Our target was the UPF0102 protein NCTC11190_00252 from Rikenellaceae, possibly a single domain of it: MTGRIDIGMQGEELAAAYLSAWGWSIAARRWRDGTPHGLKTDIDIVALSPDGVYHFVEVKTRTAAPGPDRRPEAAVTPAKAQRMIRAAERYMAAGKLDGEIAIDLIAVVLDGGSETPVIRYYADVAR

Our starting nanobody, numbered sequentially along its chain, was: QVQLVETGGGLVQPGGSLRLSCTASGFTFSIYQSNWVRQAPGKGLEWLSSISSASGSELYADSVKGRFTISRDNAKNTLYLQMNSLQPDDTAVYFCAKAIPVSPNLKEIYWGQGTQVTVSS

Co-folded model of the target and the binder:
């Protein structure tokens, strides 16, 4: 490769690098509930901000729609939001952790006319 | 459209120094968090350093602390990475990345095509 970031497997690595650049610590990646009856739940990234909030981050790769600036990928259904909240609560309980949580989304957006993706960070998407 | 262009890479001997530059263009540029990241051949991305706001907050990964210095010139829309005491394991493609707020709950992060740094005798 002529110096390009390898995008195929790298969306979560880009997301983690970005969060680390903000001074957040990466507490877990690809976390799964390990119980025999656990949900097929994954949390892509669990990060702790300097102010003590646990951020539960979903990372998605998206292809940009044709035309100027199409950005509404951040919407989550109420059912999706509930699943994300339940996964976060299980993480906190498993670690016996207290504190505020936030549910965020990072979209790695592939634009067919550009060879570098755009990273979109959507804060607090489960409200 | 935002474009980021890294320059200043090249071949250098162990113990040497390089200064990388990242120039932004494409629209009015604001002072926001800017980052340097590298990728060695066949490896994942490694965050190296960040600089935020005019307050001068700077962060460094342990692997480069004391050897690398991030700085910026907002009037020129340019970010710098001064790299000293370079060693062969610093060989990588170096990328800059900038976050641009679009709305209170959305930031977009842009990054360049990278510049190659090779440290070899």
């Amino acid at each position: 490769m002529t110096g390009r970031i390898d995008i195929g497997m790298q969306g979560e690595e880009l997301a983690a690098a970005y969060l680390s650049a903000w001074g957040w610590s990466i507490a877990a990646r690809r976390w799964r509930d390990g119980t025999p009856h656990g949900l097929k739940t994954d949390i892509d990234i669990v990060a702790l901000s300097p102010d003590g909030v646990y951020h539960f981050v979903e990372v998605k790769t998206r292809t940009a729609a044709p035309g100027p600036d199409r950005r509404p990928e951040a919407a989550v259904t109420p059912a999706k939001a509930q699943r994300m909240i339940r996964a976060a609560e299980r993480y906190m309980a498993a670690g016996k952790l207290d504190g505020e949580i936030a549910i965020d989304l990072i979209a790695v957006v592939l634009d067919g006319g550009s060879e570098t993706p755009v990273i979109r960070y959507y804060a607090d998407v489960a409200r | 459209q935002v474009q980021l262009v890294e320059t200043g890479g090249g071949l250098v001997q162990p113990g040497g120094s390089l200064r990388l530059s990242c120039t932004a263009s494409g629209f009015t540029f604001s002072i926001y968090q800017s980052n340097w990241v590298r990728q060695a051949p066949g490896k994942g991305l490694e965050w190296l350093s960040s600089i935020s706001s005019a307050s001068g907050s700077e962060l460094y990964a342990d692997s480069v602390k004391g050897r690398f210095t991030i700085s910026r010139d907002n009037a020129k829309n340019t970010l710098y990475l001064q790299m000293n005491s370079l060693q062969p394991d610093d060989t990588a493609v170096y990328f800059c990345a900038k976050a641009i707020p679009v709305s209170p709950n959305l930031k977009e992060i842009y990054w360049g095509q990278g510049t190659q740094v090779t440290v070899s005798s």

Every structure and binding outcome here was a computed prediction, untested by experiment.

The first mutant combined L106E and I109M in the binder's CDR3, and computed binding went down sharply. In the starting design, L106 had rested against target R120 and Y122, while I109 had touched target Y18 and I119 and formed a backbone hydrogen bond with the latter. The mutant could not be placed reliably on the target. A charge in place of leucine seemed a likely culprit, but this pair alone could not separate the two effects.

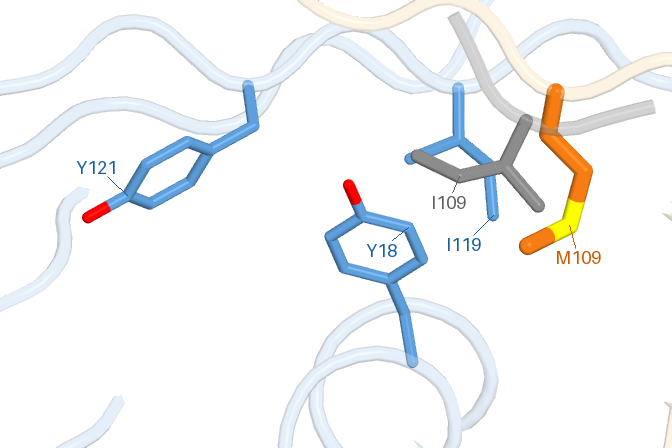
I109M is shown near target Y18, I119 and Y121, with the old side chain gray, the new one orange and target residues blue. In every panel, a dashed line is a polar contact in that particular model; the text counts only contacts that most of the models share.

With A99I, also in CDR3, computed binding stayed about level. The alanine had made no steady contact, whereas isoleucine reached target Y18 and W22. Meanwhile, binder Q33 lost its hydrogen bond to W22, so gain and loss may have cancelled. The mutation was not kept.

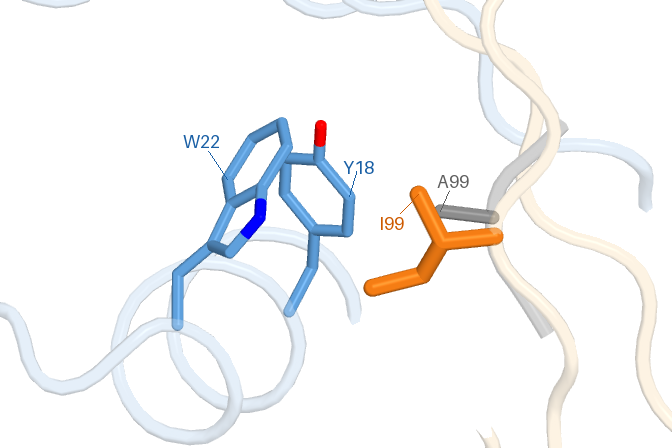
A99I is shown beside target Y18 and W22.

Next came L106Y with E108S, and a steep drop in computed binding. Both original CDR3 residues had leaned on target R120, and E108 had formed a salt bridge with it. No trustworthy pose emerged. Serine could not have supplied that charge, and tyrosine may have been too bulky, so either could have been responsible.

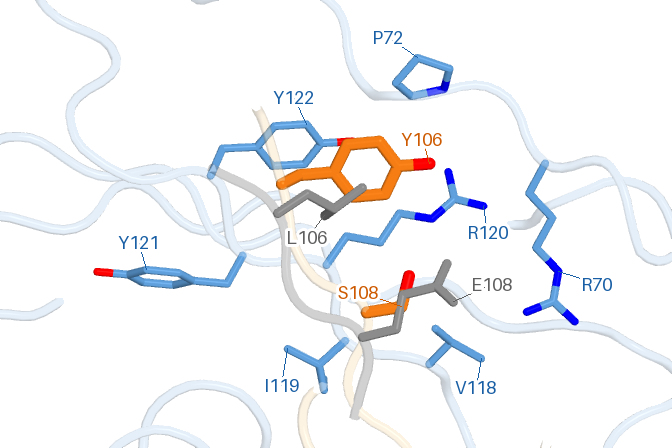
L106Y and E108S are shown among target residues including R70, V118, R120 and Y122.

Pairing N35S in CDR1 with N105I in CDR3 sent computed binding down. N35 had only grazed target A21, but N105 had hydrogen-bonded to the backbone of target A123 through both its backbone and its side chain. Isoleucine had no way to make the side-chain bond, a possible cost, although the mutant's placement was too uncertain to tell.

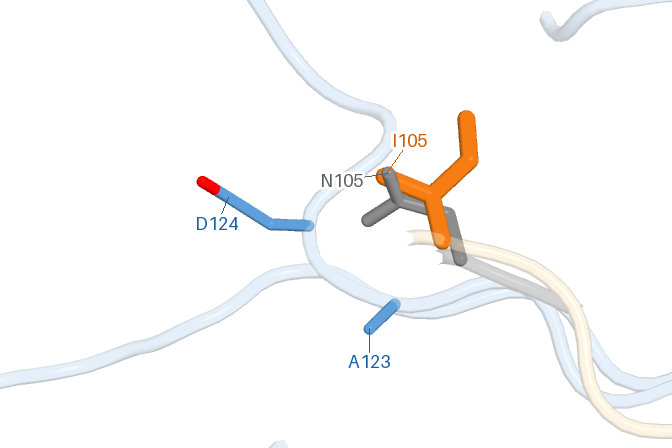
N105I is shown next to target A123 and D124.

L106D, on its own, took computed binding far down. The model gave no dependable arrangement for the complex, but here only one residue had changed. Leucine had offered a nonpolar surface to target Y122 and R120. A short, charged aspartate presumably could not replace that, even with an arginine nearby.

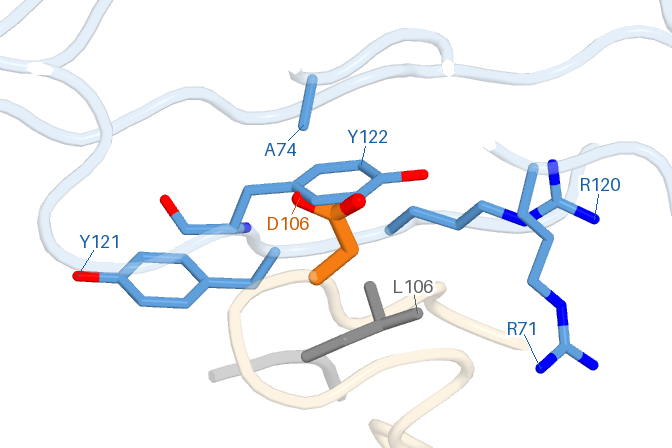
L106D is shown laid onto the earlier design's pose, near target R71, R120 and Y122.

The mutant carrying S50K in CDR2 and Y110Q in CDR3 showed a large fall in computed binding. S50 had sat at the edge of contact with target A21, and Y110 had covered target V118. Lysine might have crowded the first site, or glutamine covered the second poorly; without a credible pose, both remained guesses.

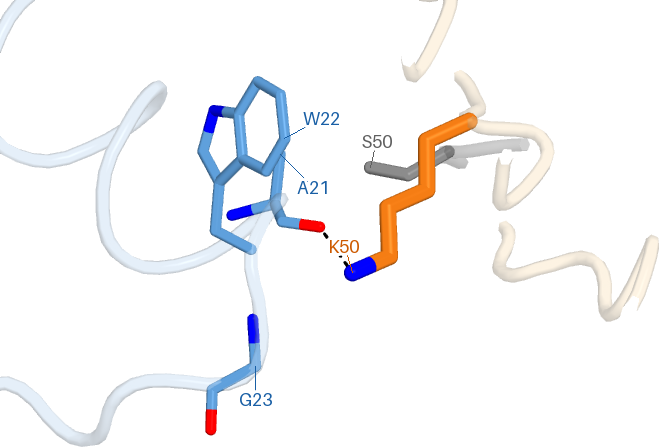
S50K is shown with target A21, W22 and G23.

With N35R in CDR1 and I109T in CDR3, computed binding went down. A long, charged residue replaced one that had just brushed target A21, and a smaller, polar one replaced the isoleucine against target Y18 and I119. Either might have disturbed these nonpolar surfaces, but the mutant's position was unresolved. The start remained the best design so far.

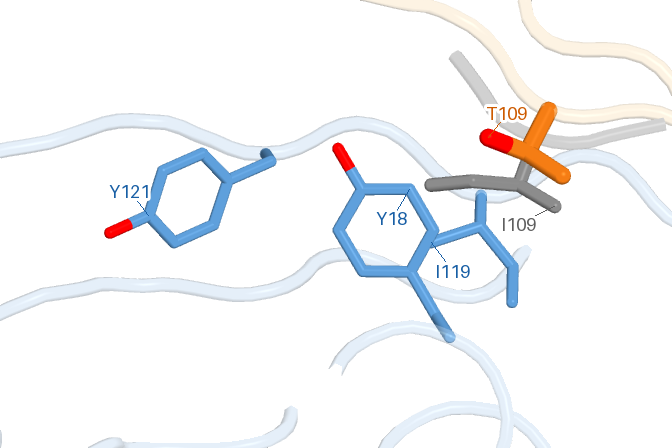
I109T is shown alongside target Y18, I119 and Y121.

Then came Y32I and Q33L, neighbours in CDR1, and computed binding went up. Y32 had lacked a steady contact, whereas I32 met target W22. Q33 had touched and hydrogen-bonded to W22; L33 gave up the bond but lay against both A21 and W22. This end of the target helix seemed to favor nonpolar company, though neither mutation could be credited alone. Both were carried forward.

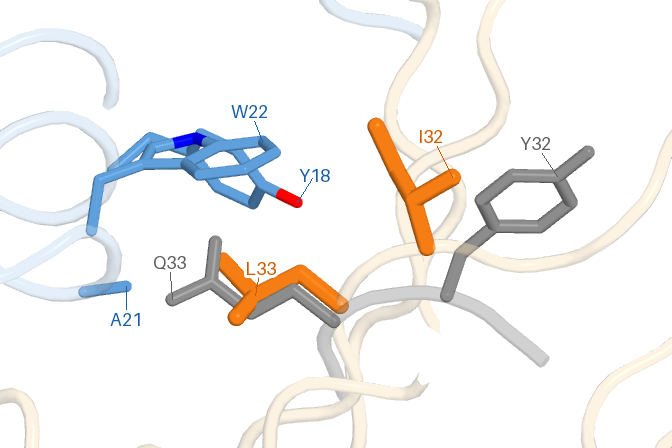
Y32I and Q33L are shown near target Y18, A21 and W22.

On that background, I100T in CDR3 left computed binding essentially unchanged. Neither isoleucine nor threonine engaged the target consistently, which probably explained why the change in polarity mattered so little. I100 stayed.

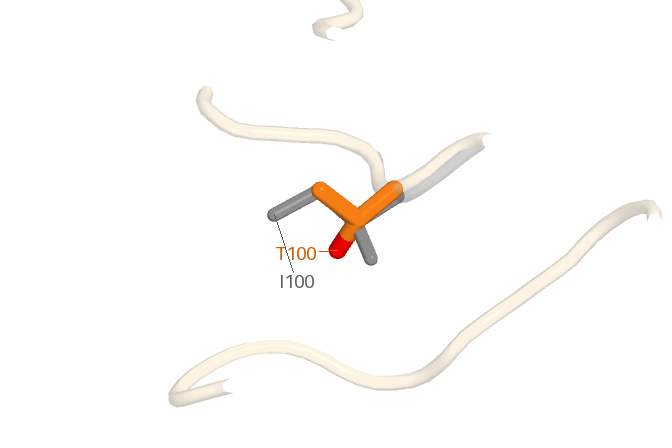
I100T is shown with no target residue close enough to draw.

A97S, at the base of CDR3, pushed computed binding up. Neither residue held a steady contact with the target. Elsewhere, binder W111 lost a contact with target I119, and binder Q113 lost a backbone hydrogen bond with target R4. The contacts therefore did not explain the gain. S97 joined I32 and L33 in the best design so far.

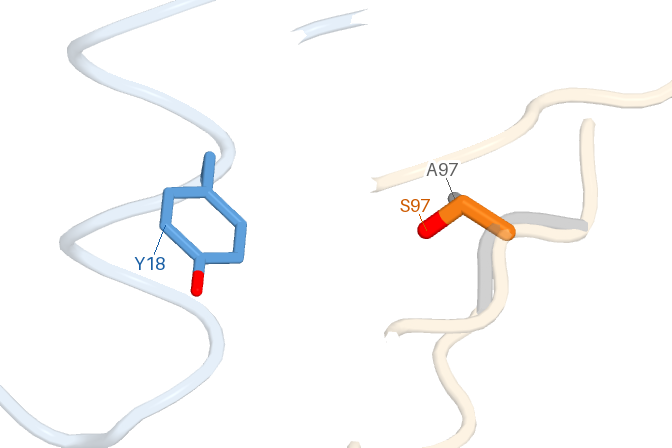
A97S is shown with target Y18.

E108D shortened a CDR3 side chain by one carbon, and computed binding went down. Glutamate had lain along target R120 and formed salt bridges with both R70 and R120. Aspartate paired with target R71 instead and touched V118, while binder L106 also picked up R71. Keeping the charge was apparently not enough without the reach to R120, and E108 was retained.

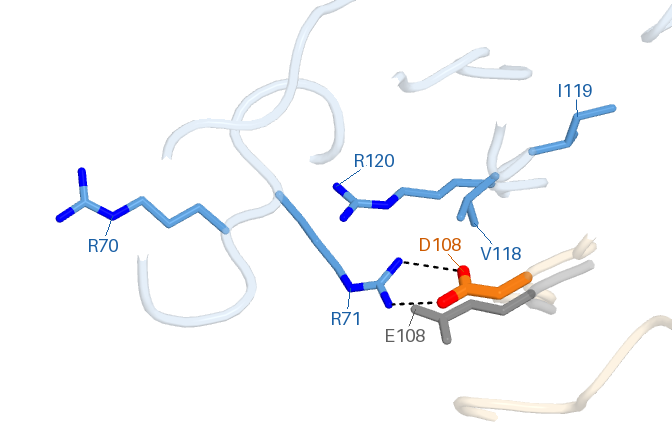
E108D is shown amid target R70, R71, V118 and R120.

Back in CDR1, L33N drove computed binding down steeply. Leucine had covered target A21 and W22, but asparagine held on to neither. Binder I32 also lost W22, and binder W47 lost target S20, although binder N105 gained a hydrogen bond to the backbone of target A123. A polar residue of similar size seemed to loosen the whole nonpolar patch.

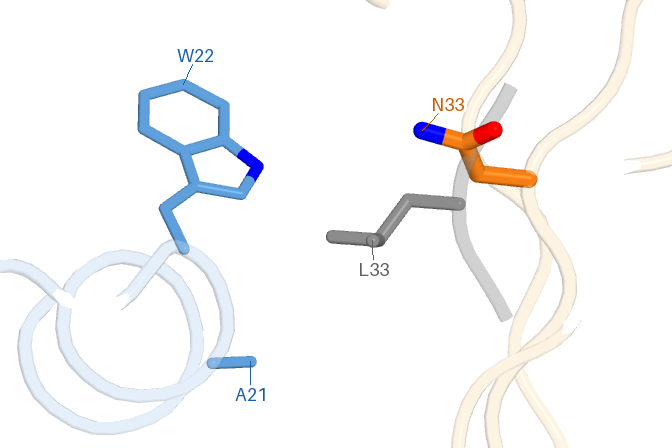
L33N is shown beside target A21 and W22.

After Y110L in CDR3, computed binding was much lower. Tyrosine had rested on target V118, whereas leucine found no lasting partner. Binder E108 also stopped packing against target R120, though binder W111 regained target I119. The aromatic ring may have both reached the target strand and supported its neighbour, so Y110 stayed.

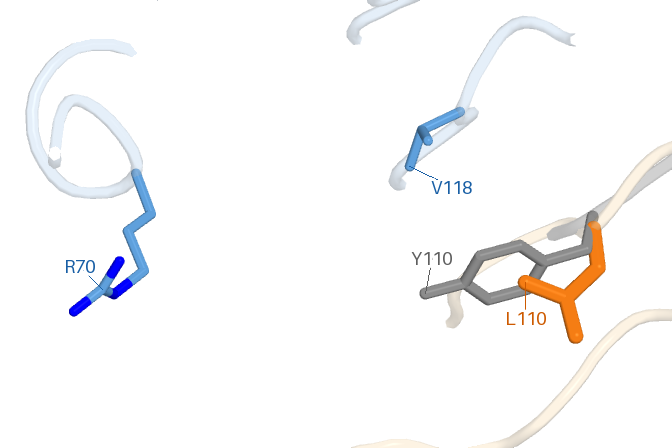
Y110L is shown near target R70 and V118.

L33H brought computed binding down by a wide margin. Histidine still touched target W22 but lacked leucine's contact with A21. Binder I32 again lost W22, while binder A99 gained it. Taken with glutamine and asparagine, this suggested that position 33 needed a nonpolar side chain spanning both target residues.

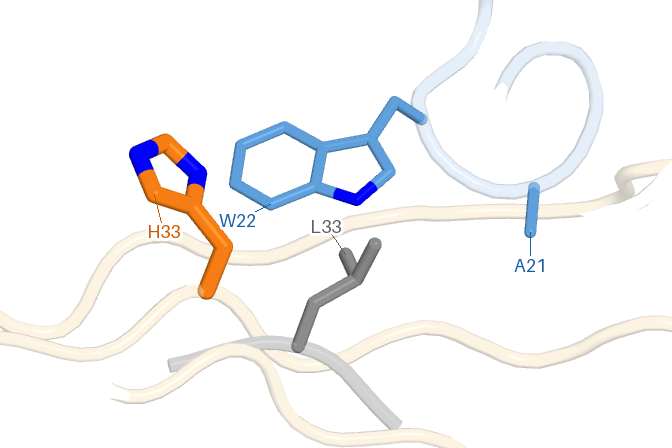
L33H is shown next to target A21 and W22.

With I109M alone, computed binding went up, and the mutation was kept. Methionine preserved the contact with target Y18 and the backbone hydrogen bond with I119, while giving up isoleucine's packing against I119. Binder A99 now reached target W22, and framework L45 gained a backbone hydrogen bond to target E13. Perhaps the flexible, unbranched chain let the surfaces settle together. Along with L106D, this pointed to L106E as the trouble in the first mutant, although the backgrounds differed.

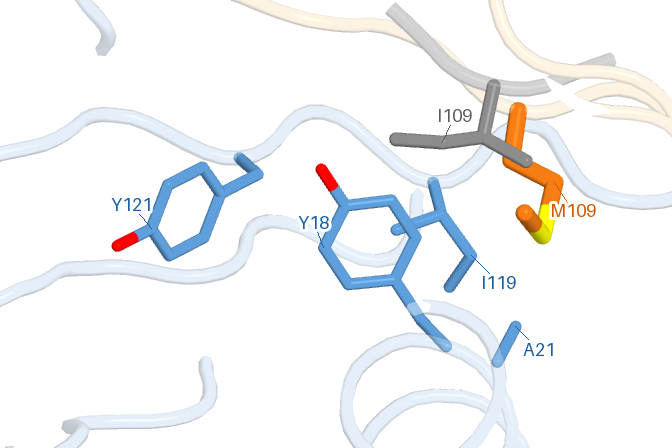
I109M is shown among target Y18, A21, I119 and Y121.

The best design overall thus carried Y32I, Q33L, A97S and I109M, with a confidently modelled interface and computed binding far above the start. Its sequence was: QVQLVETGGGLVQPGGSLRLSCTASGFTFSIILSNWVRQAPGKGLEWLSSISSASGSELYADSVKGRFTISRDNAKNTLYLQMNSLQPDDTAVYFCSKAIPVSPNLKEMYWGQGTQVTVSS

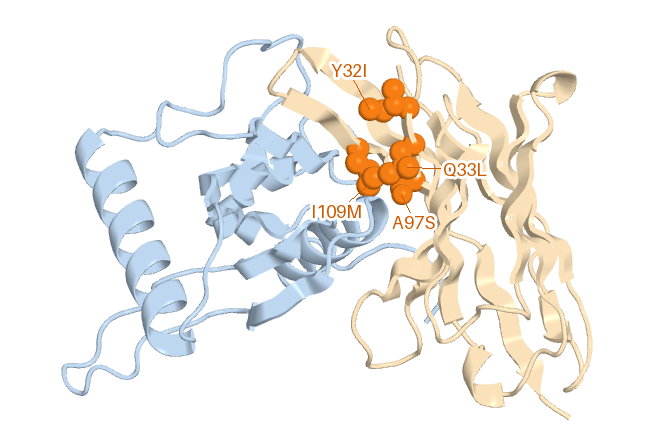
The whole final complex is shown with the target pale blue, the binder pale orange and the side chains that differ from the start as orange spheres.

So what did this target want from a binder? The predictions favored a CDR3 running along the target strand, with the backbones of binder N105, K107 and M109 hydrogen-bonded to target A123, Y121 and I119, respectively. Along that stretch, they favored leucine at 106 against target R120 and Y122, glutamate at 108 to reach R120, methionine at 109 against Y18, and tyrosine at 110 over V118.

At the target helix, they favored nonpolar residues at binder positions 32 and 33, especially a leucine at 33 covering target A21 and W22. Serine was preferred at binder position 97, for no visible reason. Framework L45, W47, F95 and W111 added nonpolar contacts around target I5, L14 and A21, but were never varied. The changes to avoid, by these predictions, were an acidic residue at 106, a polar one at 33, a shorter acid at 108 and loss of the ring at 110.